# Fitting a nanobody to the helices of a HEPN domain-containing protein

The surface this nanobody covers on its target, a HEPN domain-containing protein, is mostly helical, with a short stretch of loop. Nonpolar and charged side chains mingle there, and the nanobody meets them with its binding loops, CDR1, CDR2 and CDR3.

The target sequence, possibly one domain of the protein: MDNPYERLAHAIILQAVKDYRKACKRLKCNPQSEAAHRYFISCQKFFLSEWFKEITDTDGEHLLKKLNEEVGRIDS

The starting nanobody: EVQLVESGGGLVQPGGSLRLSCAASGFTFDFPTSIGWVRRAPGKGEELVARLIIVLNTTYYADSVKGRFTISADISKNTAYLQMNSLRVEDTAVYYCAREEVDPRTGEDEIIWGQGTLVTVSS

A model of the two together, with the target as the first chain:
Amino acid sequence: MDNPYERLAHAIILQAVKDYRKACKRLKCNPQSEAAHRYFISCQKFFLSEWFKEITDTDGEHLLKKLNEEVGRIDS
Amino acid sequence: EVQLVESGGGLVQPGGSLRLSCAASGFTFDFPTSIGWVRRAPGKGEELVARLIIVLNTTYYADSVKGRFTISADISKNTAYLQMNSLRVEDTAVYYCAREEVDPRTGEDEIIWGQGTLVTVSS
């Protein structure tokens, strides 16, 4: 059984994945925007943060690599 | 220690070409990296000339160089390039390679600058 903290962590990670996909799309549509670039970087930072490591056993670097393969393939 | 080393600058006549190189040491480009070229002309501010977002295969060029400059990277050689064609006197500047990366250990973003390479376009 998932405990409430694991369910919350899972929901947070799923939202972060959605935000990252949005950030990549926004930056591809507007590559000269410094705001879009900073948002893209901020989403990456979340997966690599110490906080991410505290809320889940999921390897944030590995997850980010998988997301990057997805966003690179889908938008090509 | 992480470093960026630029090379390929020099003196060239208008209409000429140069290829700038930016070699990375102490890290690899295989993690998501934004690589840019920024130039500073005497008495002027900094101008972002080109940016490459490797993971998205997405490029940006300043209007002043669009169609004349091309940014690229060779990930296996840890080197980024700026091919500059049809050079003009107003392209004279010190060109800096810049990398923005998120450190996977700390989650902190870093901007790392090279020391710069001088490009002089003069008749």

All structures and binding effects here are computed predictions, not measurements. Numbering runs sequentially along each chain, without an antibody scheme. Each round makes swaps in the incumbent, the best design so far. Swapped residues always belong to the binder, and the partners they touch to the target.

## CDR3 and the target's charged side chains

Ser34 hydrogen-bonds to His37, Thr58 rests on Pro31, Pro104 meets Leu48 and Glu61, and Asp109 forms salt bridges with Arg38 and Lys45. Are Ser34 to Thr, Thr58 to Val, Pro104 to Ser and Asp109 to Glu together a help, a hindrance, or neither?

Neither, really, by prediction, so the starting design stays. Val58 adds Lys28, while Thr34 and Ser104 only graze the target and Glu109 loses the salt bridges. Gains and losses may cancel.

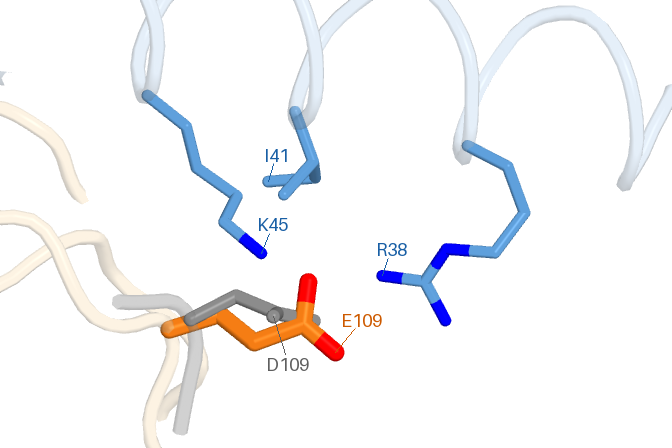
Asp109 to Glu, with the old side chain gray, the new one orange, and target Arg38, Ile41 and Lys45 blue. Each close-up shows one of several predicted models, with close polar atoms joined by dashes; the text follows the consensus of the predictions, so the two can differ.

What is the expected affinity change for Pro32 to Leu with Asp109 to Glu, where the proline brushes Gln44 and Asn68 and the aspartate pairs with Arg38 and Lys45?

A large decrease. The binder cannot be placed reliably, so contacts offer no explanation.

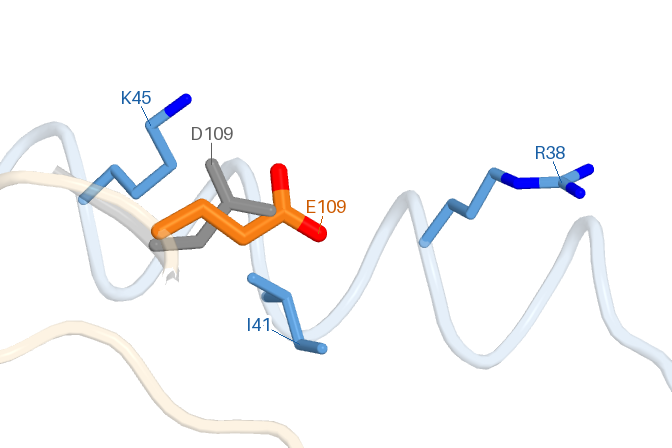
Asp109 to Glu beside target Arg38, Ile41 and Lys45.

Pro104 lies against Leu48 and Glu61, and Gly107 skims Lys45 and Leu48. Do Pro104 to Lys and Gly107 to Ala weaken the interaction?

No, the modelled interaction tightens, and both swaps enter the incumbent. Lys104 forms a salt bridge with Glu61, and Ala107 settles on Leu48. Charge pairing, the added methyl group, or both could be responsible.

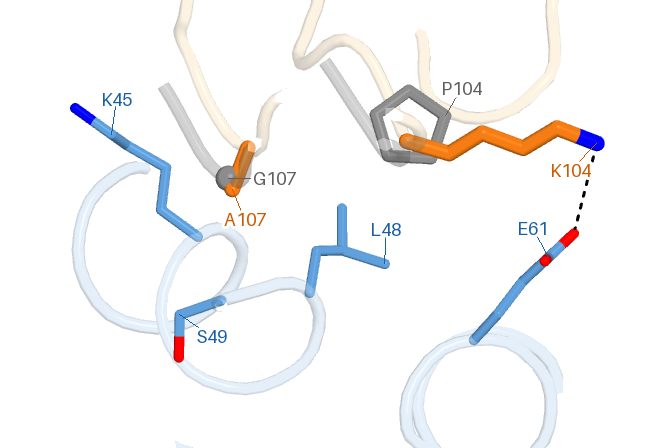
Pro104 to Lys and Gly107 to Ala near target Leu48 and Glu61.

## Where CDR1 and CDR2 meet the helices

Ser34 bonds to His37, Val55 touches Asn68, Leu56 nestles among Cys24, Leu27, Lys28 and Val71, and Lys104 pairs with Glu61. Should I expect Ser34 to Asp, Val55 to Tyr, Leu56 to Ile and Lys104 to Ser to boost binding?

No, expect a steep decline. No dependable complex emerges. Serine cannot keep the salt bridge, and the reshaped CDR2 may fit poorly.

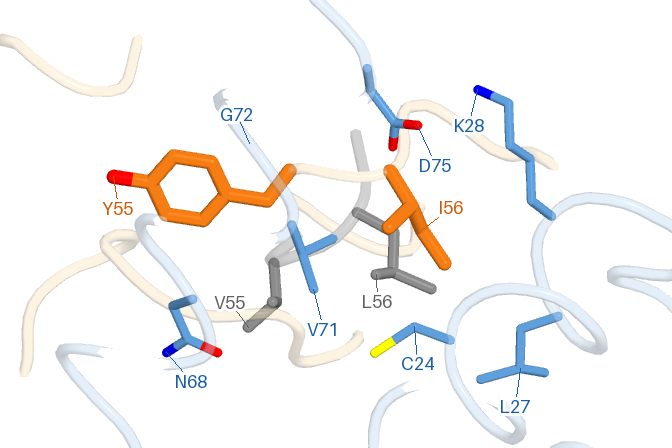
Leu56 to Ile and Val55 to Tyr near target Leu27, Asn68 and Val71.

Phe31 lies across Leu48, Glu61, Leu64 and Lys65, Ser34 meets His37, Val55 meets Asn68, and Asp109 bridges Arg38 and Lys45. What is your verdict on Phe31 to Tyr, Ser34 to Arg, Val55 to Thr and Asp109 to Ser?

A major hindrance is predicted, with the binder's position uncertain. Arginine may be too long for the space by His37, though no swap is isolated.

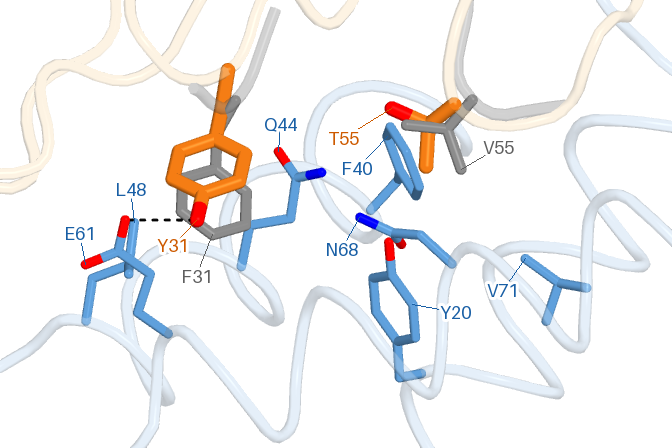
Phe31 to Tyr and Val55 to Thr near target Phe40, Leu48 and Asn68.

How should affinity change with Val55 to Ser and Ala107 to Phe, which replace side chains resting on Asn68 and Leu48, respectively?

It is predicted to fall sharply, leaving no trustworthy arrangement. Serine gives up nonpolar surface and phenylalanine may crowd its neighbors, so either could contribute.

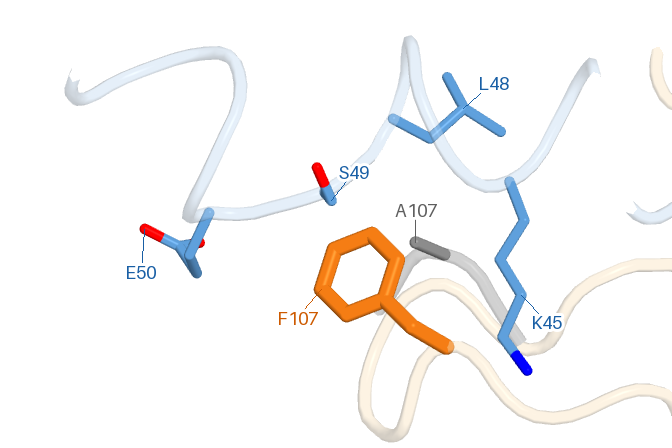
Ala107 to Phe beside target Lys45, Leu48 and Ser49.

## The target's Pro31 loop and the helix beyond

Phe31 covers the Leu64 patch, Arg51 pairs with Glu34, Thr58 touches Pro31, and Asp109 bridges Arg38 and Lys45. Do Phe31 to Thr, Arg51 to Lys, Thr58 to Ser and Asp109 to Ile weaken the interaction?

No, the computed interaction is essentially unaffected, and the incumbent stays. Lys51 and Ser58 hydrogen-bond to the backbone of Pro31 and Leu27, respectively. These bonds may offset the losses, as Thr31 disengages and Ile109 keeps only Ile41.

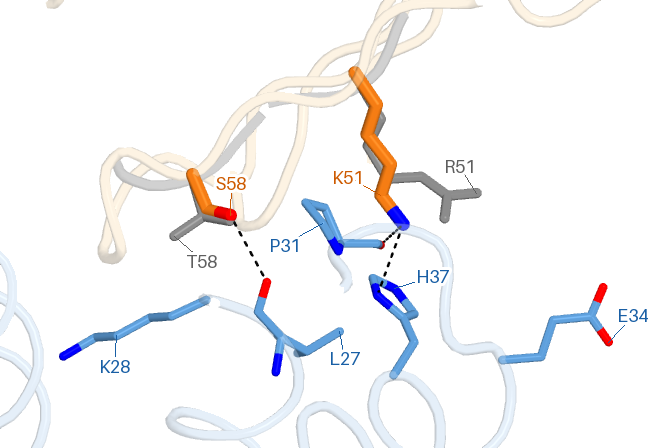
Arg51 to Lys and Thr58 to Ser near target Leu27, Pro31 and Glu34.

Thr33 contacts Phe40 and Ile41, Thr58 meets Pro31, Glu100 pairs with Arg38, and Ala107 touches Leu48. Should I expect a boost from Thr33 to Met, Thr58 to Tyr, Glu100 to Ser and Ala107 to Val?

No, expect a large decline. Met33 shifts to Gln44, Tyr58 reaches Lys28 and Asp75, and Val107 adds Lys45 and Ser49. These gains apparently cannot repay the lost salt bridge and binder Leu56's separation from target Leu27.

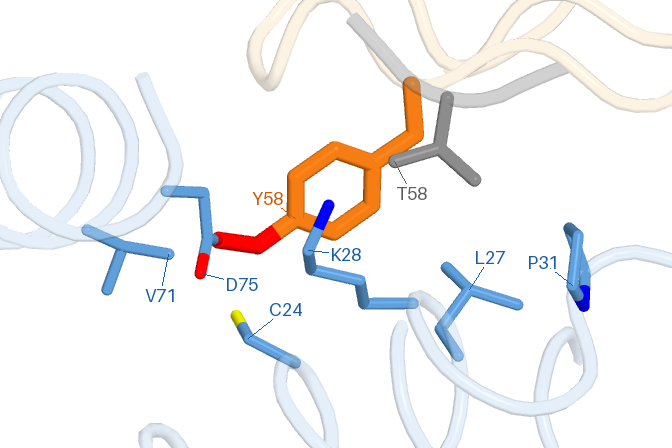
Thr58 to Tyr near target Lys28, Pro31 and Asp75.

With Thr58 on Pro31 and Asp109 paired to Arg38 and Lys45, would you call Thr58 to Lys plus Asp109 to Gln a help, a hindrance, or neither?

A hindrance, as modelled. Lys58 moves to Lys28, Gln109 retains only Ile41, and binder Glu100 loses its bridge to Arg38. Charge pairs disappear without new hydrogen bonds, which may explain the decline.

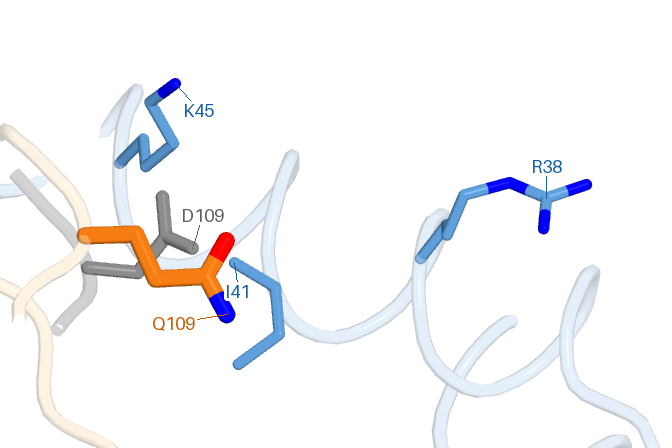
Asp109 to Gln beside target Arg38, Ile41 and Lys45.

## The nonpolar patches at target Leu27 and Leu64

Phe31 covers the Leu64 patch, Leu56 occupies the Leu27 patch, Asn57 has no regular partner, and Asp109 bridges Arg38 and Lys45. What affinity change is expected from Phe31 to Pro, Leu56 to Thr, Asn57 to Gln and Asp109 to Asn?

A large decrease, with no credible placement. Shorter, more polar threonine may fill leucine's niche poorly.

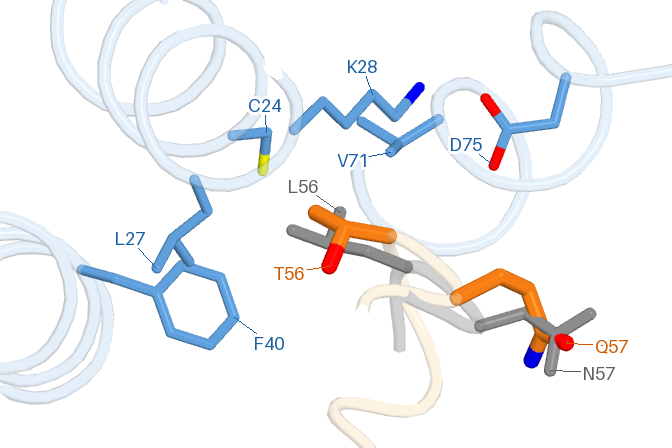
Leu56 to Thr and Asn57 to Gln near target Cys24, Leu27 and Val71.

Do Phe31 to Glu and Asp109 to Trp, replacing the ring over Leu64 and the charge facing Arg38 and Lys45, weaken the interaction?

Yes, the predicted interaction weakens. Glu31 finds no lasting partner, and Trp109 holds only Ile41. Binder Arg51 and Glu100 also lose their salt bridges, so the cost may be spread across the interface.

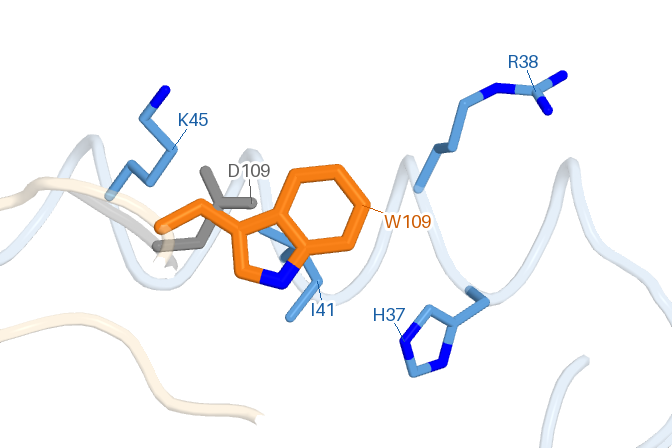
Asp109 to Trp beside target Arg38, Ile41 and Lys45.

Phe31 covers Leu64, Ile53 meets Leu27 and Phe40, Val55 touches Asn68, and Leu56 fills the Leu27 patch. Should I expect Phe31 to Ile, Ile53 to Val, Val55 to Thr and Leu56 to Lys to boost binding?

No, expect a severe decline. The geometry is unresolved, but CDR2 plausibly loses too much nonpolar character.

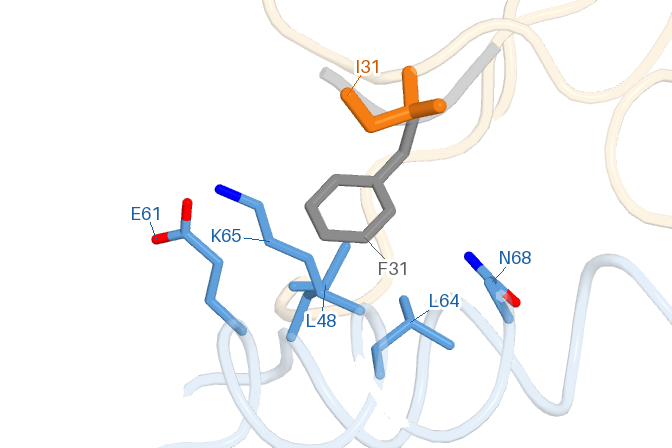
Phe31 to Ile, laid onto the earlier design's pose, near target Leu48, Glu61 and Leu64.

Phe31 lies on Leu64, Ser34 bonds to His37, Arg51 pairs with Glu34, and Asp103 grazes Leu48. Could you give me your verdict on Phe31 to Val, Ser34 to Arg, Arg51 to Tyr and Asp103 to Thr?

A serious hindrance is predicted, without a convincing complex. Arg34 is again a suspect, as is removing the positive charge opposite target Glu34.

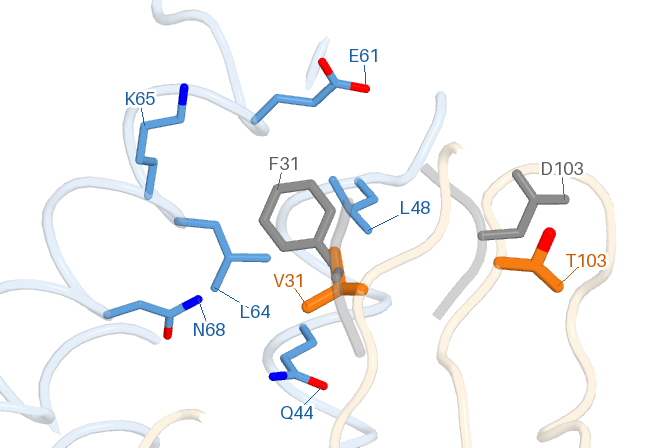
Phe31 to Val and Asp103 to Thr near target Leu48, Glu61 and Leu64.

Ile53 contacts Leu27 and Phe40, Val55 meets Asn68, Thr59 skims Pro31, and Glu108 brushes Lys45. What is the expected affinity change for Ile53 to Met, Val55 to Leu, Thr59 to Gln and Glu108 to Trp?

A steep decrease, with the binder's placement in doubt. Positions 53 and 55 stay nonpolar, so shape may matter too, though the other swaps could be responsible.

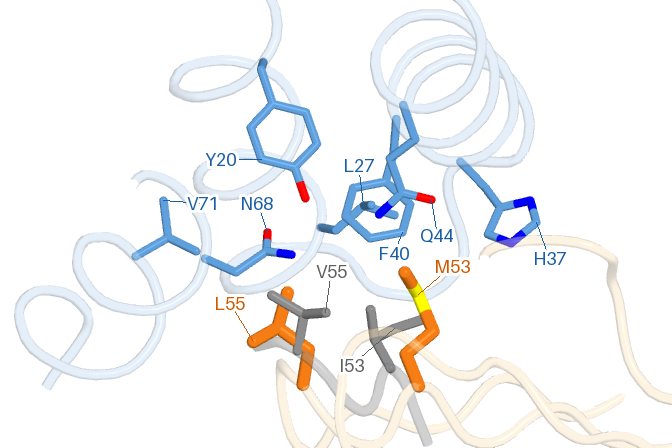
Val55 to Leu and Ile53 to Met near target Leu27, Phe40 and Asn68.

Leu56 sits among Cys24, Leu27, Lys28 and Val71, while Asp109 bridges Arg38 and Lys45. Do Leu56 to Lys and Asp109 to Glu weaken the interaction?

Yes, greatly, by prediction, and no reliable fit appears. A positive charge in a nonpolar niche beside target Lys28 is probably costly, although Glu109 may contribute.

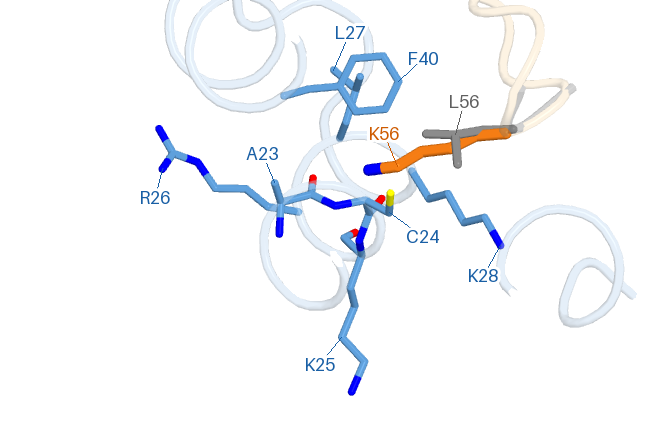
Leu56 to Lys, laid onto the earlier design's pose, near target Cys24, Leu27 and Lys28.

## Along the target helix from His37 to Leu48

Phe31 spans Leu48, Glu61, Leu64 and Lys65, and Ser34 hydrogen-bonds to His37. Should I expect Phe31 to Asp and Ser34 to Ile to boost binding?

Yes, a boost is predicted, and both swaps carry forward. Ile34 presses against His37 and Phe40, while Asp31 has no stable partner. Binder Arg51 gains a backbone hydrogen bond to Pro31, Glu100 trades Arg38 for a hydrogen bond to His37, and Lys104 loses its salt bridge. Covering the target's rings with isoleucine is a plausible cause, but neither swap is tested alone.

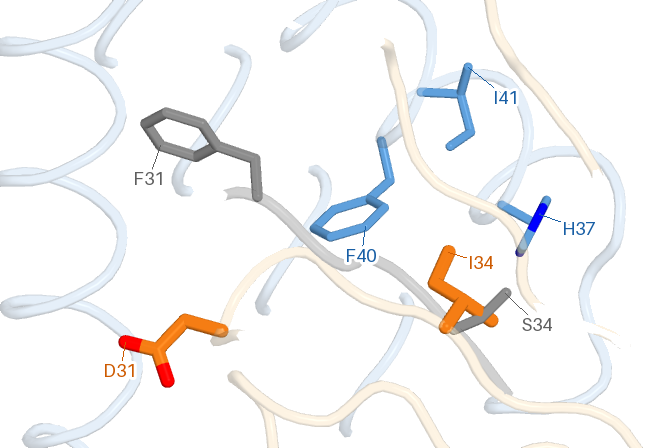
Phe31 to Asp and Ser34 to Ile, the old binder laid onto the new pose, with target His37, Phe40 and Ile41.

In this incumbent, Lys104 simply leans on Glu61 and Asp109 on Ile41. Are Lys104 to Pro and Asp109 to Glu a help, a hindrance, or neither?

A large hindrance, as computed. Yet Pro104 adds Leu48, and Glu109 pairs with Arg38. Elsewhere, binder Thr58 and Tyr60 leave target Pro31, but the contacts do not clearly explain so large a drop.

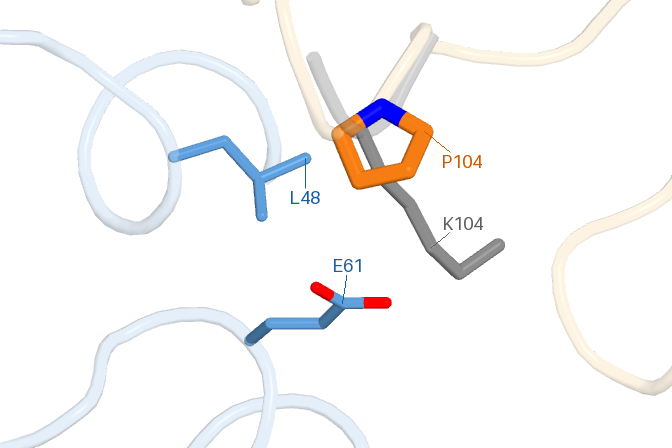
Lys104 to Pro beside target Leu48 and Glu61.

Pro32 brushes Gln44 and Asn68, Ile53 contacts Leu27 and Phe40, and Asp103 grazes Leu48, where Ala107 rests. What affinity change is expected from Pro32 to Leu, Ile53 to Thr, Asp103 to Ser and Ala107 to Gly?

An increase, making this the incumbent. Leu32 reaches Leu64, Thr53 keeps Phe40, and Ser103 and Gly107 only skim the surface. Binder Asp31 now hydrogen-bonds to Asn68, and Val55 regains Phe40. CDR1's renewed hold may drive the gain, though Leu32's earlier setback suggests that context matters.

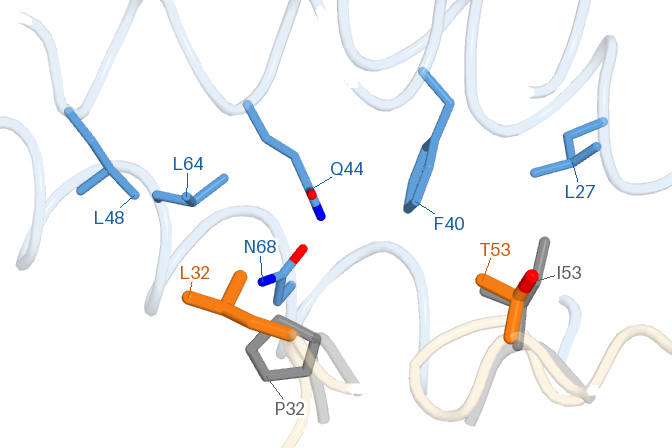
Ile53 to Thr and Pro32 to Leu near target Phe40, Leu64 and Asn68.

Arg51 pairs with Glu34, and both it and Glu100 hydrogen-bond to His37. Do Arg51 to Tyr and Glu100 to Ser weaken the interaction?

Yes, the modelled interaction weakens drastically, and the complex becomes uncertain. Tyrosine lacks the charge and serine the reach, so the polar network around target His37 probably unravels.

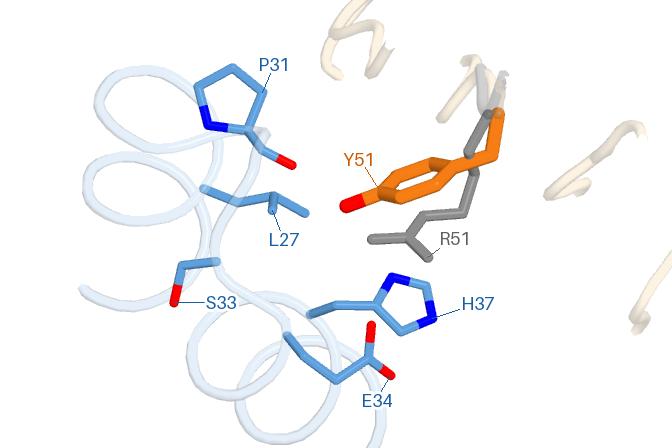
Arg51 to Tyr, laid onto the earlier design's pose, near target Pro31, Glu34 and His37.

## The whole interface

The best design overall: EVQLVESGGGLVQPGGSLRLSCAASGFTFDDLTIIGWVRRAPGKGEELVARLTIVLNTTYYADSVKGRFTISADISKNTAYLQMNSLRVEDTAVYYCAREEVSKRTGEDEIIWGQGTLVTVSS

It differs from the start by Asp31, Leu32, Ile34, Thr53, Ser103 and Lys104, with position 107 back to glycine. Its predicted binding is far better than the starting design's, and its interface is modelled with moderate confidence.

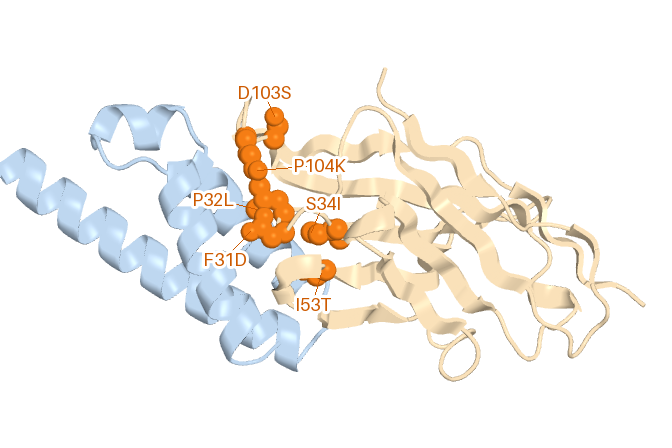
The final complex, target pale blue and binder pale orange, with side chains that differ from the start as orange spheres.

What does this target want from a binder? Because the swaps come in groups, each preference is an inference. The predictions most consistently favor nonpolar Val55 and Leu56 in CDR2, against target Cys24, Leu27, Phe40 and Val71. Every variant altering either fares far worse, even with a similar side chain.

Around target His37, they favor nonpolar Ile34, a positive residue at binder position 51, where arginine reaches target Glu34, and Glu100 as a hydrogen-bond partner. Farther along, they favor binder Leu32 on target Leu64, a hydrogen-bonding Asp31 by Asn68, and Lys104 near Glu61. Binder Val102, never swapped, covers target Ile41, Lys45 and Leu48, while binder Glu108 pairs with Lys45. Neither an aromatic ring at binder position 31 nor a salt bridge to target Arg38 appears essential.

The predictions disfavor binders with charged residues at 34 or 56, tyrosine at 51, serine at 100, or side chains larger than alanine at 107. They also favor keeping Asp109, since no variant replacing it improves on its incumbent.